Antibody side chains at the surface of a DUF1311 domain-containing protein

A surface that sets methionines and leucines beside charged residues asks two things of a binder: it must cover the nonpolar side chains, and it must offer partners to the polar groups it takes out of water. The largely helical site on this DUF1311 domain-containing protein poses that problem to an antibody Fv. All structures and binding effects described here are computed rather than measured.

Target sequence: MILLTLLAAAQTQTIDCDNAVTQSAMTQCARQSFAKADALLNAEYRQTMAIMRKLDAEPGSHPAGDTRPGYAAALTEAQRAWIAFRDAHCRTMGYQMRGGSAEPMLVWGCRETLTRDRTEQLIDLRKN

Starting antibody: VH: QVQLQESGPGLVKPSETLSLTCTVSGFSISSSSLHWVRQAPGKGLEWLGVIKYWGRAKYNTPFTSRLTISVDTSKNQFSLKLSSVTAADTAVYYCARLGFFFEVHWGQGTLVTVSS VL: EIVLTQSPDFQSVTPKEKVTITCRASQSAFFGFHWYQQKPDQSPKLLIKHMAILDSGIPSRFSGSGSGTDFTLTINSLEAEDAATYYCQQTYNRPWTFGQGTKLEIK

Predicted structure:
């Protein structure tokens, strides 16, 4: 069941986006570009999270009397807040074409752009 | 209300370092990606690089060895230094930012002439 | 790097005529494709953002359209004030790249 769902999604990603001329095809291509960026973000998030969990496991990582969340919990909170921001911001961006056929393409393009930026932020975070 | 203003010497000698500053008002420099673009006289536009508050500067490939972009958030300024200039570096230099919807907001531009 | 190729490089045009400028990208750009007008000694002026959205204050005679790699700026009834150089630009991928420009002159 789940394998059939994954195969169907992979087949829809074979649209020739260099020859997409209808609005619906262009929107699907923008969605596919977001899905690629999202997969790369999720991979980077996993790497950054693993580093945060190692920091939490180190002796002395939790100062006495400090009630704030650990490194991994802080990153989880940050990522959830960022996803909420991305989706709300890109909804606002799409409203420049509100109700028009291009609105979804703007939303997906905005989401992709912000998602690529977030991946860079996480890379910079783990290297500092 | 958003303004970007380039400043620096209009004349630079060959082999020296071109140094420009962009002063920003009407928004927080820490909330934007900040770019340099140049245009040689009678020529097209060329993107030089970008800096973000939270990240490292990124440069267009031909400039990676000569270009430094930096930011001073306390002065709401960002800067360009281009080393080892030649006459080919004569251009109008623009600072720019991405707007809320990813459009580019341009400064007025400043001409820098590289000449003996 | 996404290379943008404009056509034509130059066009001499009679007022009131329809003008079409094209820009072809070497890779798809479904977001972050823009058109600018530049007059002598001025910074570029944004006309159209994200392929088809007119910037605030831009006359409705300007329009943009496109598909994955082929983009078009249209001026439906040319005014004398539209004599300028026009650039396409993408901000989708770094480095940002621009078309080489299309100079429009009035006959």
């Amino acid at each position: 069941m789940i394998l059939l769902t994954l195969l169907a999604a992979a087949q829809t990603q074979t649209i020739d986006c260099d020859n997409a001329v209808t609005q619906s095809a262009m929107t699907q291509c923008a969605r596919q570009s977001f899905a690629k960026a999202d997969a790369l973000l999720n991979a980077e998030y996993r790497q950054t999270m693993a580093i945060m969990r190692k920091l939490d496991a180190e002796p002395g990582s939790h100062p006495a009397g400090d009630t704030r969340p650990g490194y991994a919990a802080a990153l989880t909170e940050a990522q959830r807040a960022w996803i909420a921001f991305r989706d709300a911001h890109c909804r606002t961006m799409g409203y420049q074409m509100r109700g028009g056929s291009a609105e979804p393409m703007l939303v997906w393009g905005c989401r992709e752009t912000l998602t690529r930026d977030r991946t860079e932020q996480l890379i910079d975070l783990r290297k500092n | 209300q958003v303004q970007l203003q380039e400043s620096g010497p209009g004349l630079v000698k060959p082999s020296e370092t071109l140094s420009l500053t962009c002063t920003v008002s009407g928004f927080s420099i820490s909330s934007s990606s900040l770019h340099w673009v140049r245009q040689a006289p009678g020529k097209g536009l060329e993107w030089l690089g970008v800096i973000k508050y939270w990240g490292r500067a990124k440069y267009n490939t031909p400039f990676t060895s000569r270009l430094t972009i930096s930011v001073d958030t306390s002065k709401n300024q960002f800067s360009l230094k281009l080393s080892s200039v030649t006459a080919a570096d004569t251009a109008v230099y623009y600072c720019a930012r991405l707007g809320f919807f990813f459009e580019v907001h341009w400064g007025q531009g400043t001409l820098v002439t590289v000449s003996s | 790097e996404i290379v943008l190729t404009q056509s034509p490089d130059f066009q001499s045009v009679t007022p009131k005529e329809k003008v079409t400028i094209t820009c072809r990208a070497s890779q798809s750009a479904f977001f972050g494709f823009h058109w600018y007008q530049q007059k002598p000694d001025q910074s570029p002026k944004l006309l159209i953002k994200h392929m088809a959205i007119l910037d605030s204050g831009i006359p409705s005679r300007f329009s943009g359209s496109g598909s994955g790699t082929d983009f078009t700026l249209t001026i439906n009834s040319l005014e004398a004030e539209d004599a300028a150089t026009y650039y396409c630009q993408q901000t989708y991928n770094r480095p940002w790249t621009f078309g080489q420009g299309t100079k429009l002159e009035i006959k």

Residues are numbered sequentially along each chain, not by an antibody scheme. The starting antibody serves as the current lead until a candidate improves on it.

The first candidate puts aspartate in place of heavy-chain Phe101, phenylalanine in place of light-chain Gly32 and lysine in place of light-chain Tyr92, and predicted binding is reduced. Phe101 rests against target Thr92, Met93 and Gln96, whereas aspartate only grazes the latter two. Lys92 bonds to target Ser33 and Glu112, and Phe32 also meets Glu112. These gains may not repay the lost aromatic packing, although the swaps cannot be judged separately.

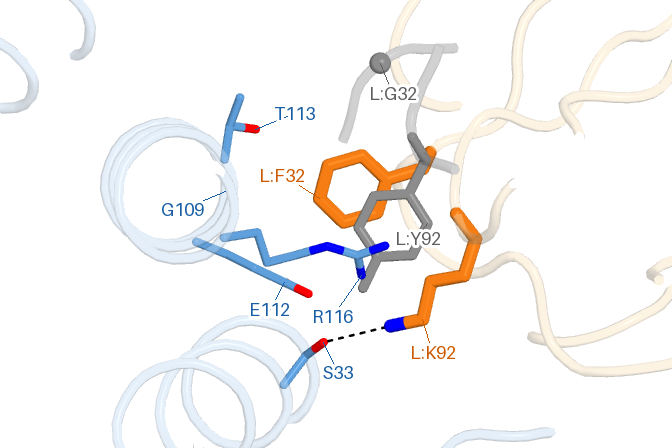
Lysine in place of light-chain Tyr92 and phenylalanine in place of light-chain Gly32, old side chains gray and new orange, with target Ser33, Glu112 and Arg116 in blue. Here and below, any dashes link polar atoms that lie close in one sampled model; the text follows the consensus of the predictions, so the two can differ.

With histidine in place of heavy-chain Trp54, glutamine in place of light-chain Phe31 and tyrosine in place of light-chain Arg94, the antibody is expected to bind far less strongly. In the current lead, Trp54 meets target Gln121, Arg94 pairs with target Glu120, and Phe31 covers target Met93, Gly109, Cys110 and Thr113. The candidate cannot be placed reliably, so making that nonpolar cover polar is only one possible cause.

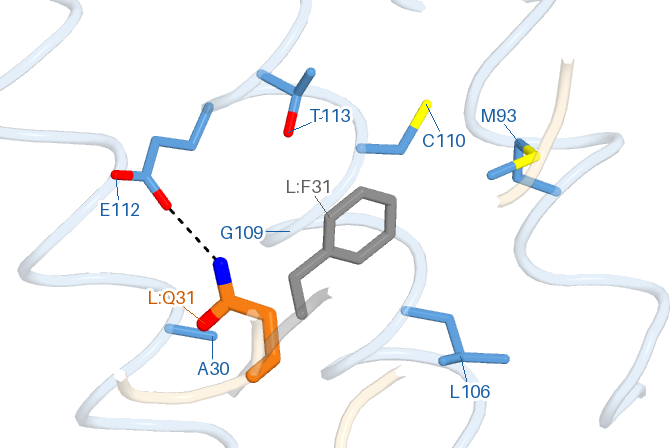
Glutamine in place of light-chain Phe31, with target Met93, Gly109, Cys110 and Thr113.

For isoleucine in place of light-chain Phe30, the computed result is a gain in binding over the current lead. The ring lies against target Cys17, Met26 and Cys29; isoleucine keeps Met26 and reaches Met105. A smaller, branched side chain may fit these flexible methionines better, even though light-chain Ser28 loses its hydrogen bonds to the target. The swap is carried forward.

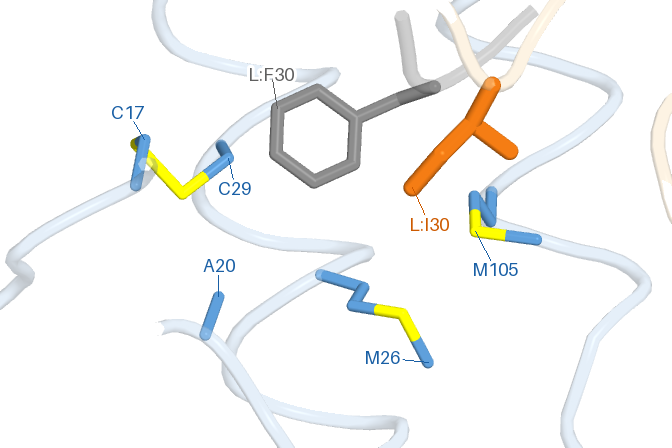
Isoleucine in place of light-chain Phe30, with target Cys17, Met26, Cys29 and Met105.

Our model suggests that histidine in place of heavy-chain Lys58, leucine in place of heavy-chain Phe100 and leucine in place of light-chain Ala52 together enhance recognition. His58 hydrogen-bonds to target Glu120, which lysine scarcely reaches. Leu100 gives up packing against target His89 but retains the backbone hydrogen bond, and Leu52 brushes target Ala102 and Met105. Heavy-chain Tyr53 and Trp54 also gain hydrogen bonds to target Gln121 and Asp124, respectively. No single swap can take the credit, and all three enter the current lead.

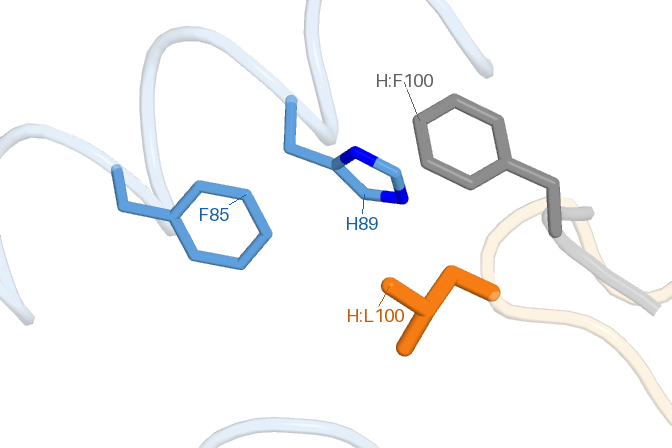
Leucine in place of heavy-chain Phe100, with target Phe85 and His89.

With tryptophan in place of light-chain Tyr92, predicted binding is about unchanged. Tyrosine's hydrogen bond and packing with target Glu112 give way to packing against Ser33, while the backbone bond to target Arg116 survives. The exchange appears even, and tyrosine stays.

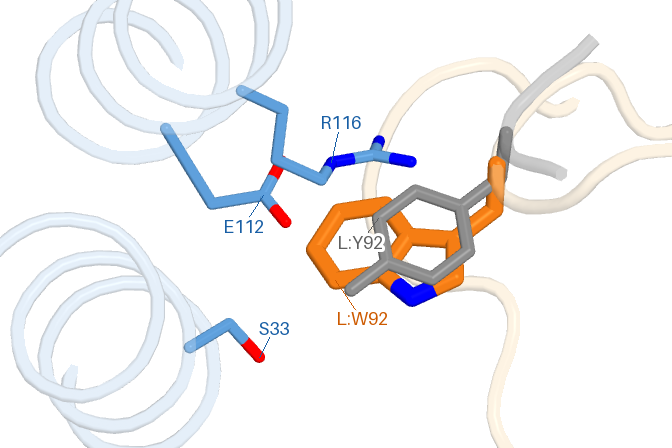
Tryptophan in place of light-chain Tyr92, with target Ser33, Glu112 and Arg116.

A candidate with asparagine in place of heavy-chain Lys52, tyrosine in place of light-chain His50 and leucine in place of light-chain Ile53 is predicted to bind less strongly. Neutral asparagine forfeits the salt bridge to target Asp117, although heavy-chain Tyr53 now hydrogen-bonds there. Tyr50 only skims target Met93 and Leu106, against which histidine sits closely. Leu53 preserves isoleucine's contacts, making the other swaps the likelier causes.

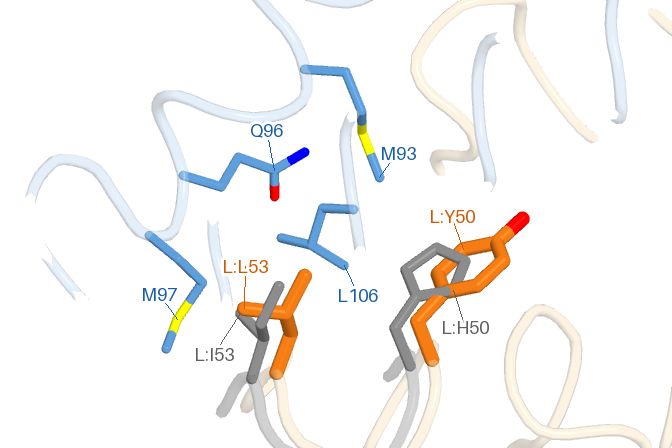
Leucine in place of light-chain Ile53 and tyrosine in place of light-chain His50, with target Met93, Gln96, Met97 and Leu106.

For asparagine in place of heavy-chain Trp54, methionine in place of heavy-chain Phe102 and leucine in place of light-chain His50, the modelled result is a loss relative to the current lead. Trp54 spans target Asp117, Glu120 and Gln121 and bonds to Asp124, while asparagine holds none of them. Met102 largely gives up the ring's packing against target Met93, Cys110 and Thr113, and Leu50 keeps only target Leu106. Thinner coverage in several places plausibly explains the loss.

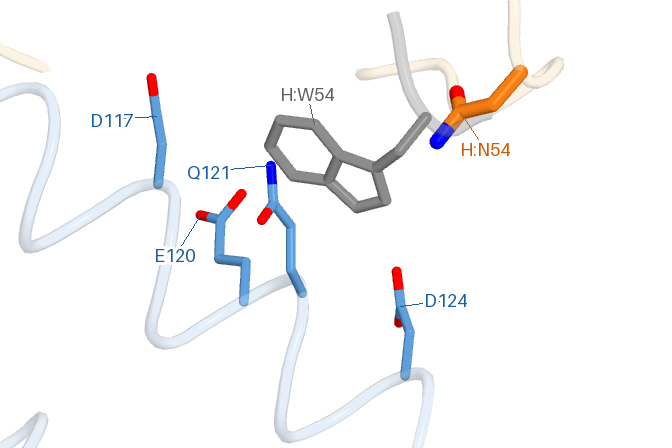
Asparagine in place of heavy-chain Trp54, with target Asp117, Glu120, Gln121 and Asp124.

Modelling suggests that methionine in place of light-chain Ile53 has little effect on recognition. Both nonpolar side chains lie against target Met97 and Leu106, and methionine's added contact with Gln96 brings no evident benefit. Isoleucine is retained.

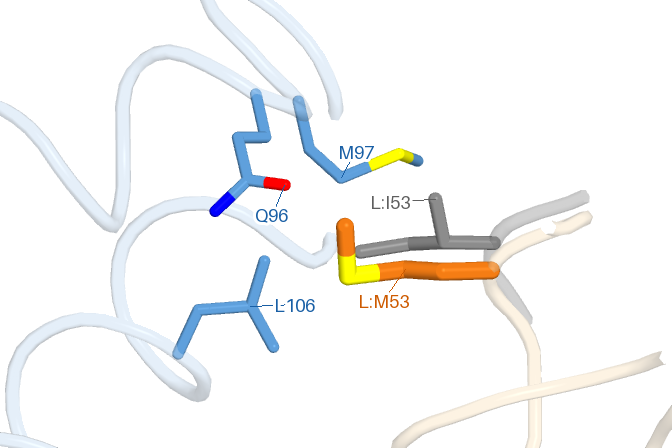
Methionine in place of light-chain Ile53, with target Gln96, Met97 and Leu106.

With tyrosine in place of heavy-chain Leu100, computed binding stays much the same. The ring restores packing against target His89, but phenylalanine, leucine and tyrosine all make the backbone hydrogen bond to it, which may matter more. Leucine remains.

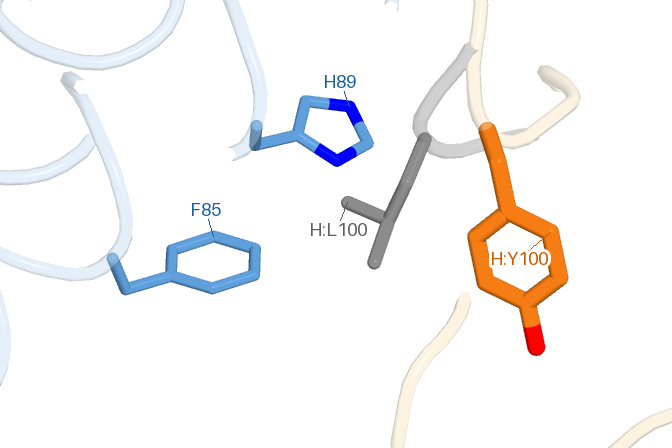
Tyrosine in place of heavy-chain Leu100, with target Phe85 and His89.

The candidate with threonine in place of light-chain Arg94 is expected to bind more strongly. Arginine forms a salt bridge with target Glu120, whereas threonine has no lasting contact, and heavy-chain Phe102 trades target Met93 for Leu114. These contacts do not explain the gain. This candidate becomes the current lead.

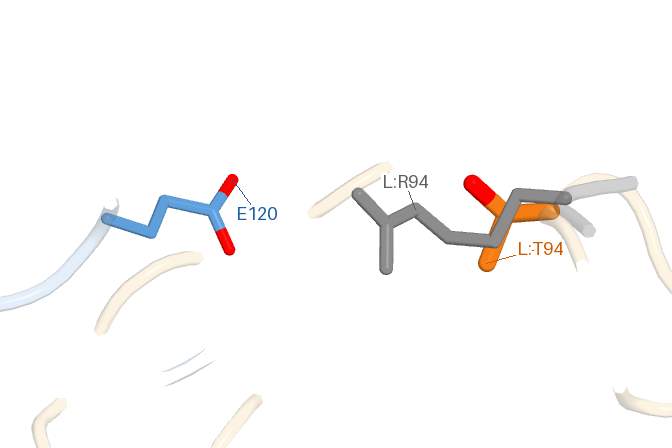
Threonine in place of light-chain Arg94, with target Glu120.

For tyrosine in place of heavy-chain Lys52, the prediction is a large loss of binding relative to the current lead. Lysine pairs with target Asp117, and a bulky neutral ring cannot supply that charge. No dependable bound structure emerges, so crowding may also contribute, but this lone swap points to the lysine's importance.

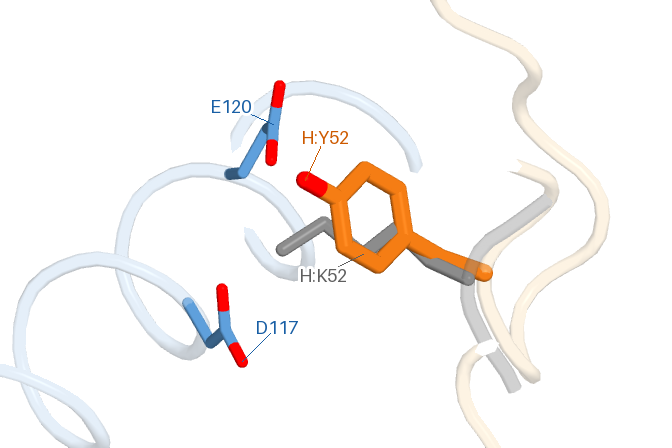
Tyrosine in place of heavy-chain Lys52, laid onto the earlier design's pose, with target Asp117 and Glu120.

Our model suggests that lysine in place of heavy-chain His58 leaves recognition essentially unaffected. The hydrogen bond to target Glu120 becomes a salt bridge, so either partner seems adequate in this setting. Histidine is kept.

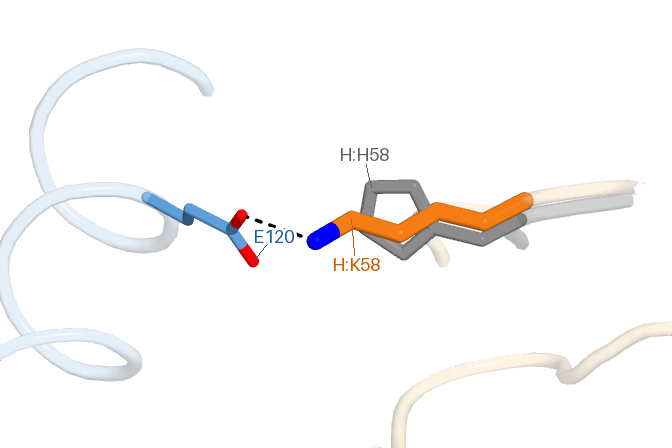
Lysine in place of heavy-chain His58, with target Glu120.

With asparagine in place of heavy-chain Trp54, arginine in place of heavy-chain His58 and isoleucine in place of light-chain His50, predicted binding is greatly reduced. Asn54 keeps the hydrogen bond to target Asp124 but none of tryptophan's packing, and Arg58 lets go of target Glu120. Heavy-chain Lys52 switches from target Asp117 to Glu120. Since Ile50 maintains histidine's contacts, the disturbed heavy-chain loop is the more plausible cause.

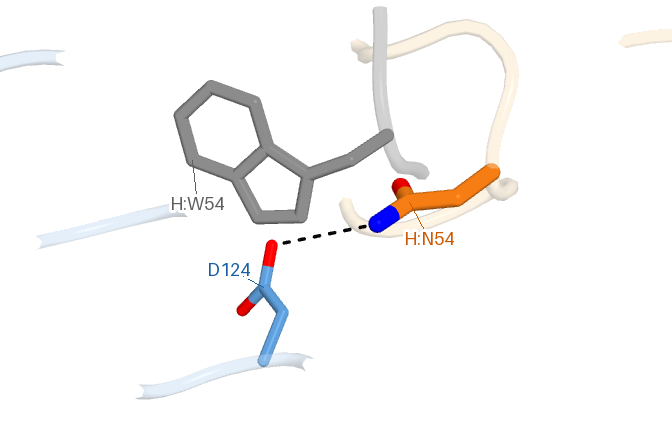
Asparagine in place of heavy-chain Trp54, with the old binder laid onto the new pose and target Asp124 shown.

The candidate with valine in place of light-chain Ile53 is predicted to bind about as strongly. The shorter side chain keeps target Gln96 and Met97 and loses Leu106, apparently at little cost. The swap is not adopted.

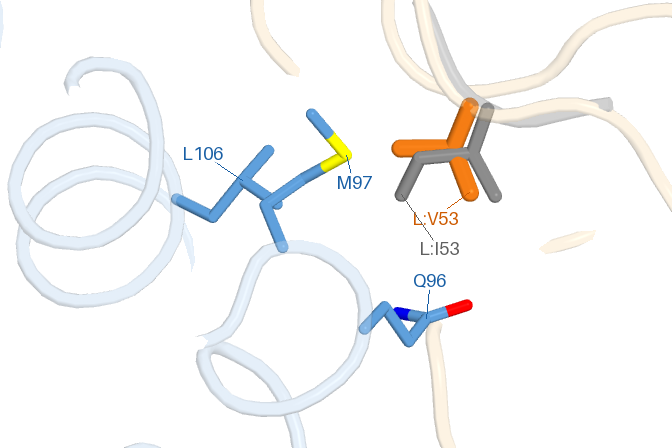
Valine in place of light-chain Ile53, with target Gln96, Met97 and Leu106.

The best design overall carries heavy-chain His58 and Leu100 with light-chain Ile30, Leu52 and Thr94. Its interface is modelled with confidence, and it is predicted to bind far better than the starting antibody.

Final antibody: VH: QVQLQESGPGLVKPSETLSLTCTVSGFSISSSSLHWVRQAPGKGLEWLGVIKYWGRAHYNTPFTSRLTISVDTSKNQFSLKLSSVTAADTAVYYCARLGLFFEVHWGQGTLVTVSS VL: EIVLTQSPDFQSVTPKEKVTITCRASQSAIFGFHWYQQKPDQSPKLLIKHMLILDSGIPSRFSGSGSGTDFTLTINSLEAEDAATYYCQQTYNTPWTFGQGTKLEIK

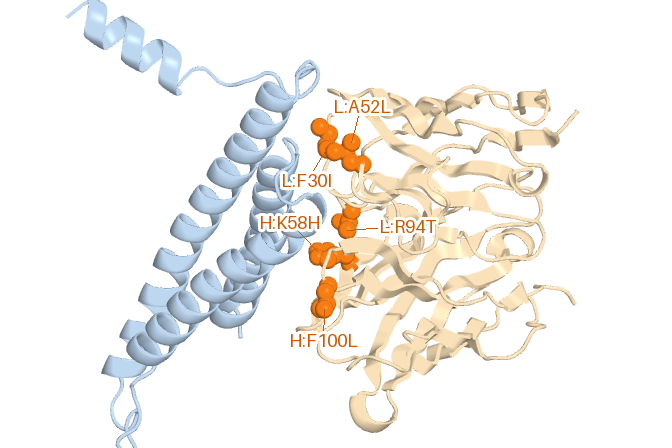
The whole final complex, target pale blue and antibody pale orange, with side chains that differ from the start as orange spheres.

Along the target's acidic stretch from Asp117 to Asp124, the predictions favor a positive charge at heavy-chain Lys52, a broad ring at heavy-chain Trp54, and histidine or lysine at heavy-chain position 58. Over the surface around target Met93 and Thr113, they favor the rings of heavy-chain Phe101 and Phe102 and light-chain Phe31 and His50, though the evidence for these and for Trp54 comes from combined swaps. Against target Met26 and Met105, they prefer isoleucine to phenylalanine at light-chain position 30.

There is latitude for several nonpolar side chains at light-chain position 53, for tyrosine or tryptophan at light-chain position 92, and for leucine or tyrosine at heavy-chain position 100. The predictions discourage replacing heavy-chain Lys52 or trading the central rings for small polar groups. They also caution against prizing every salt bridge, since threonine is favored at light-chain position 94 over an arginine that makes one.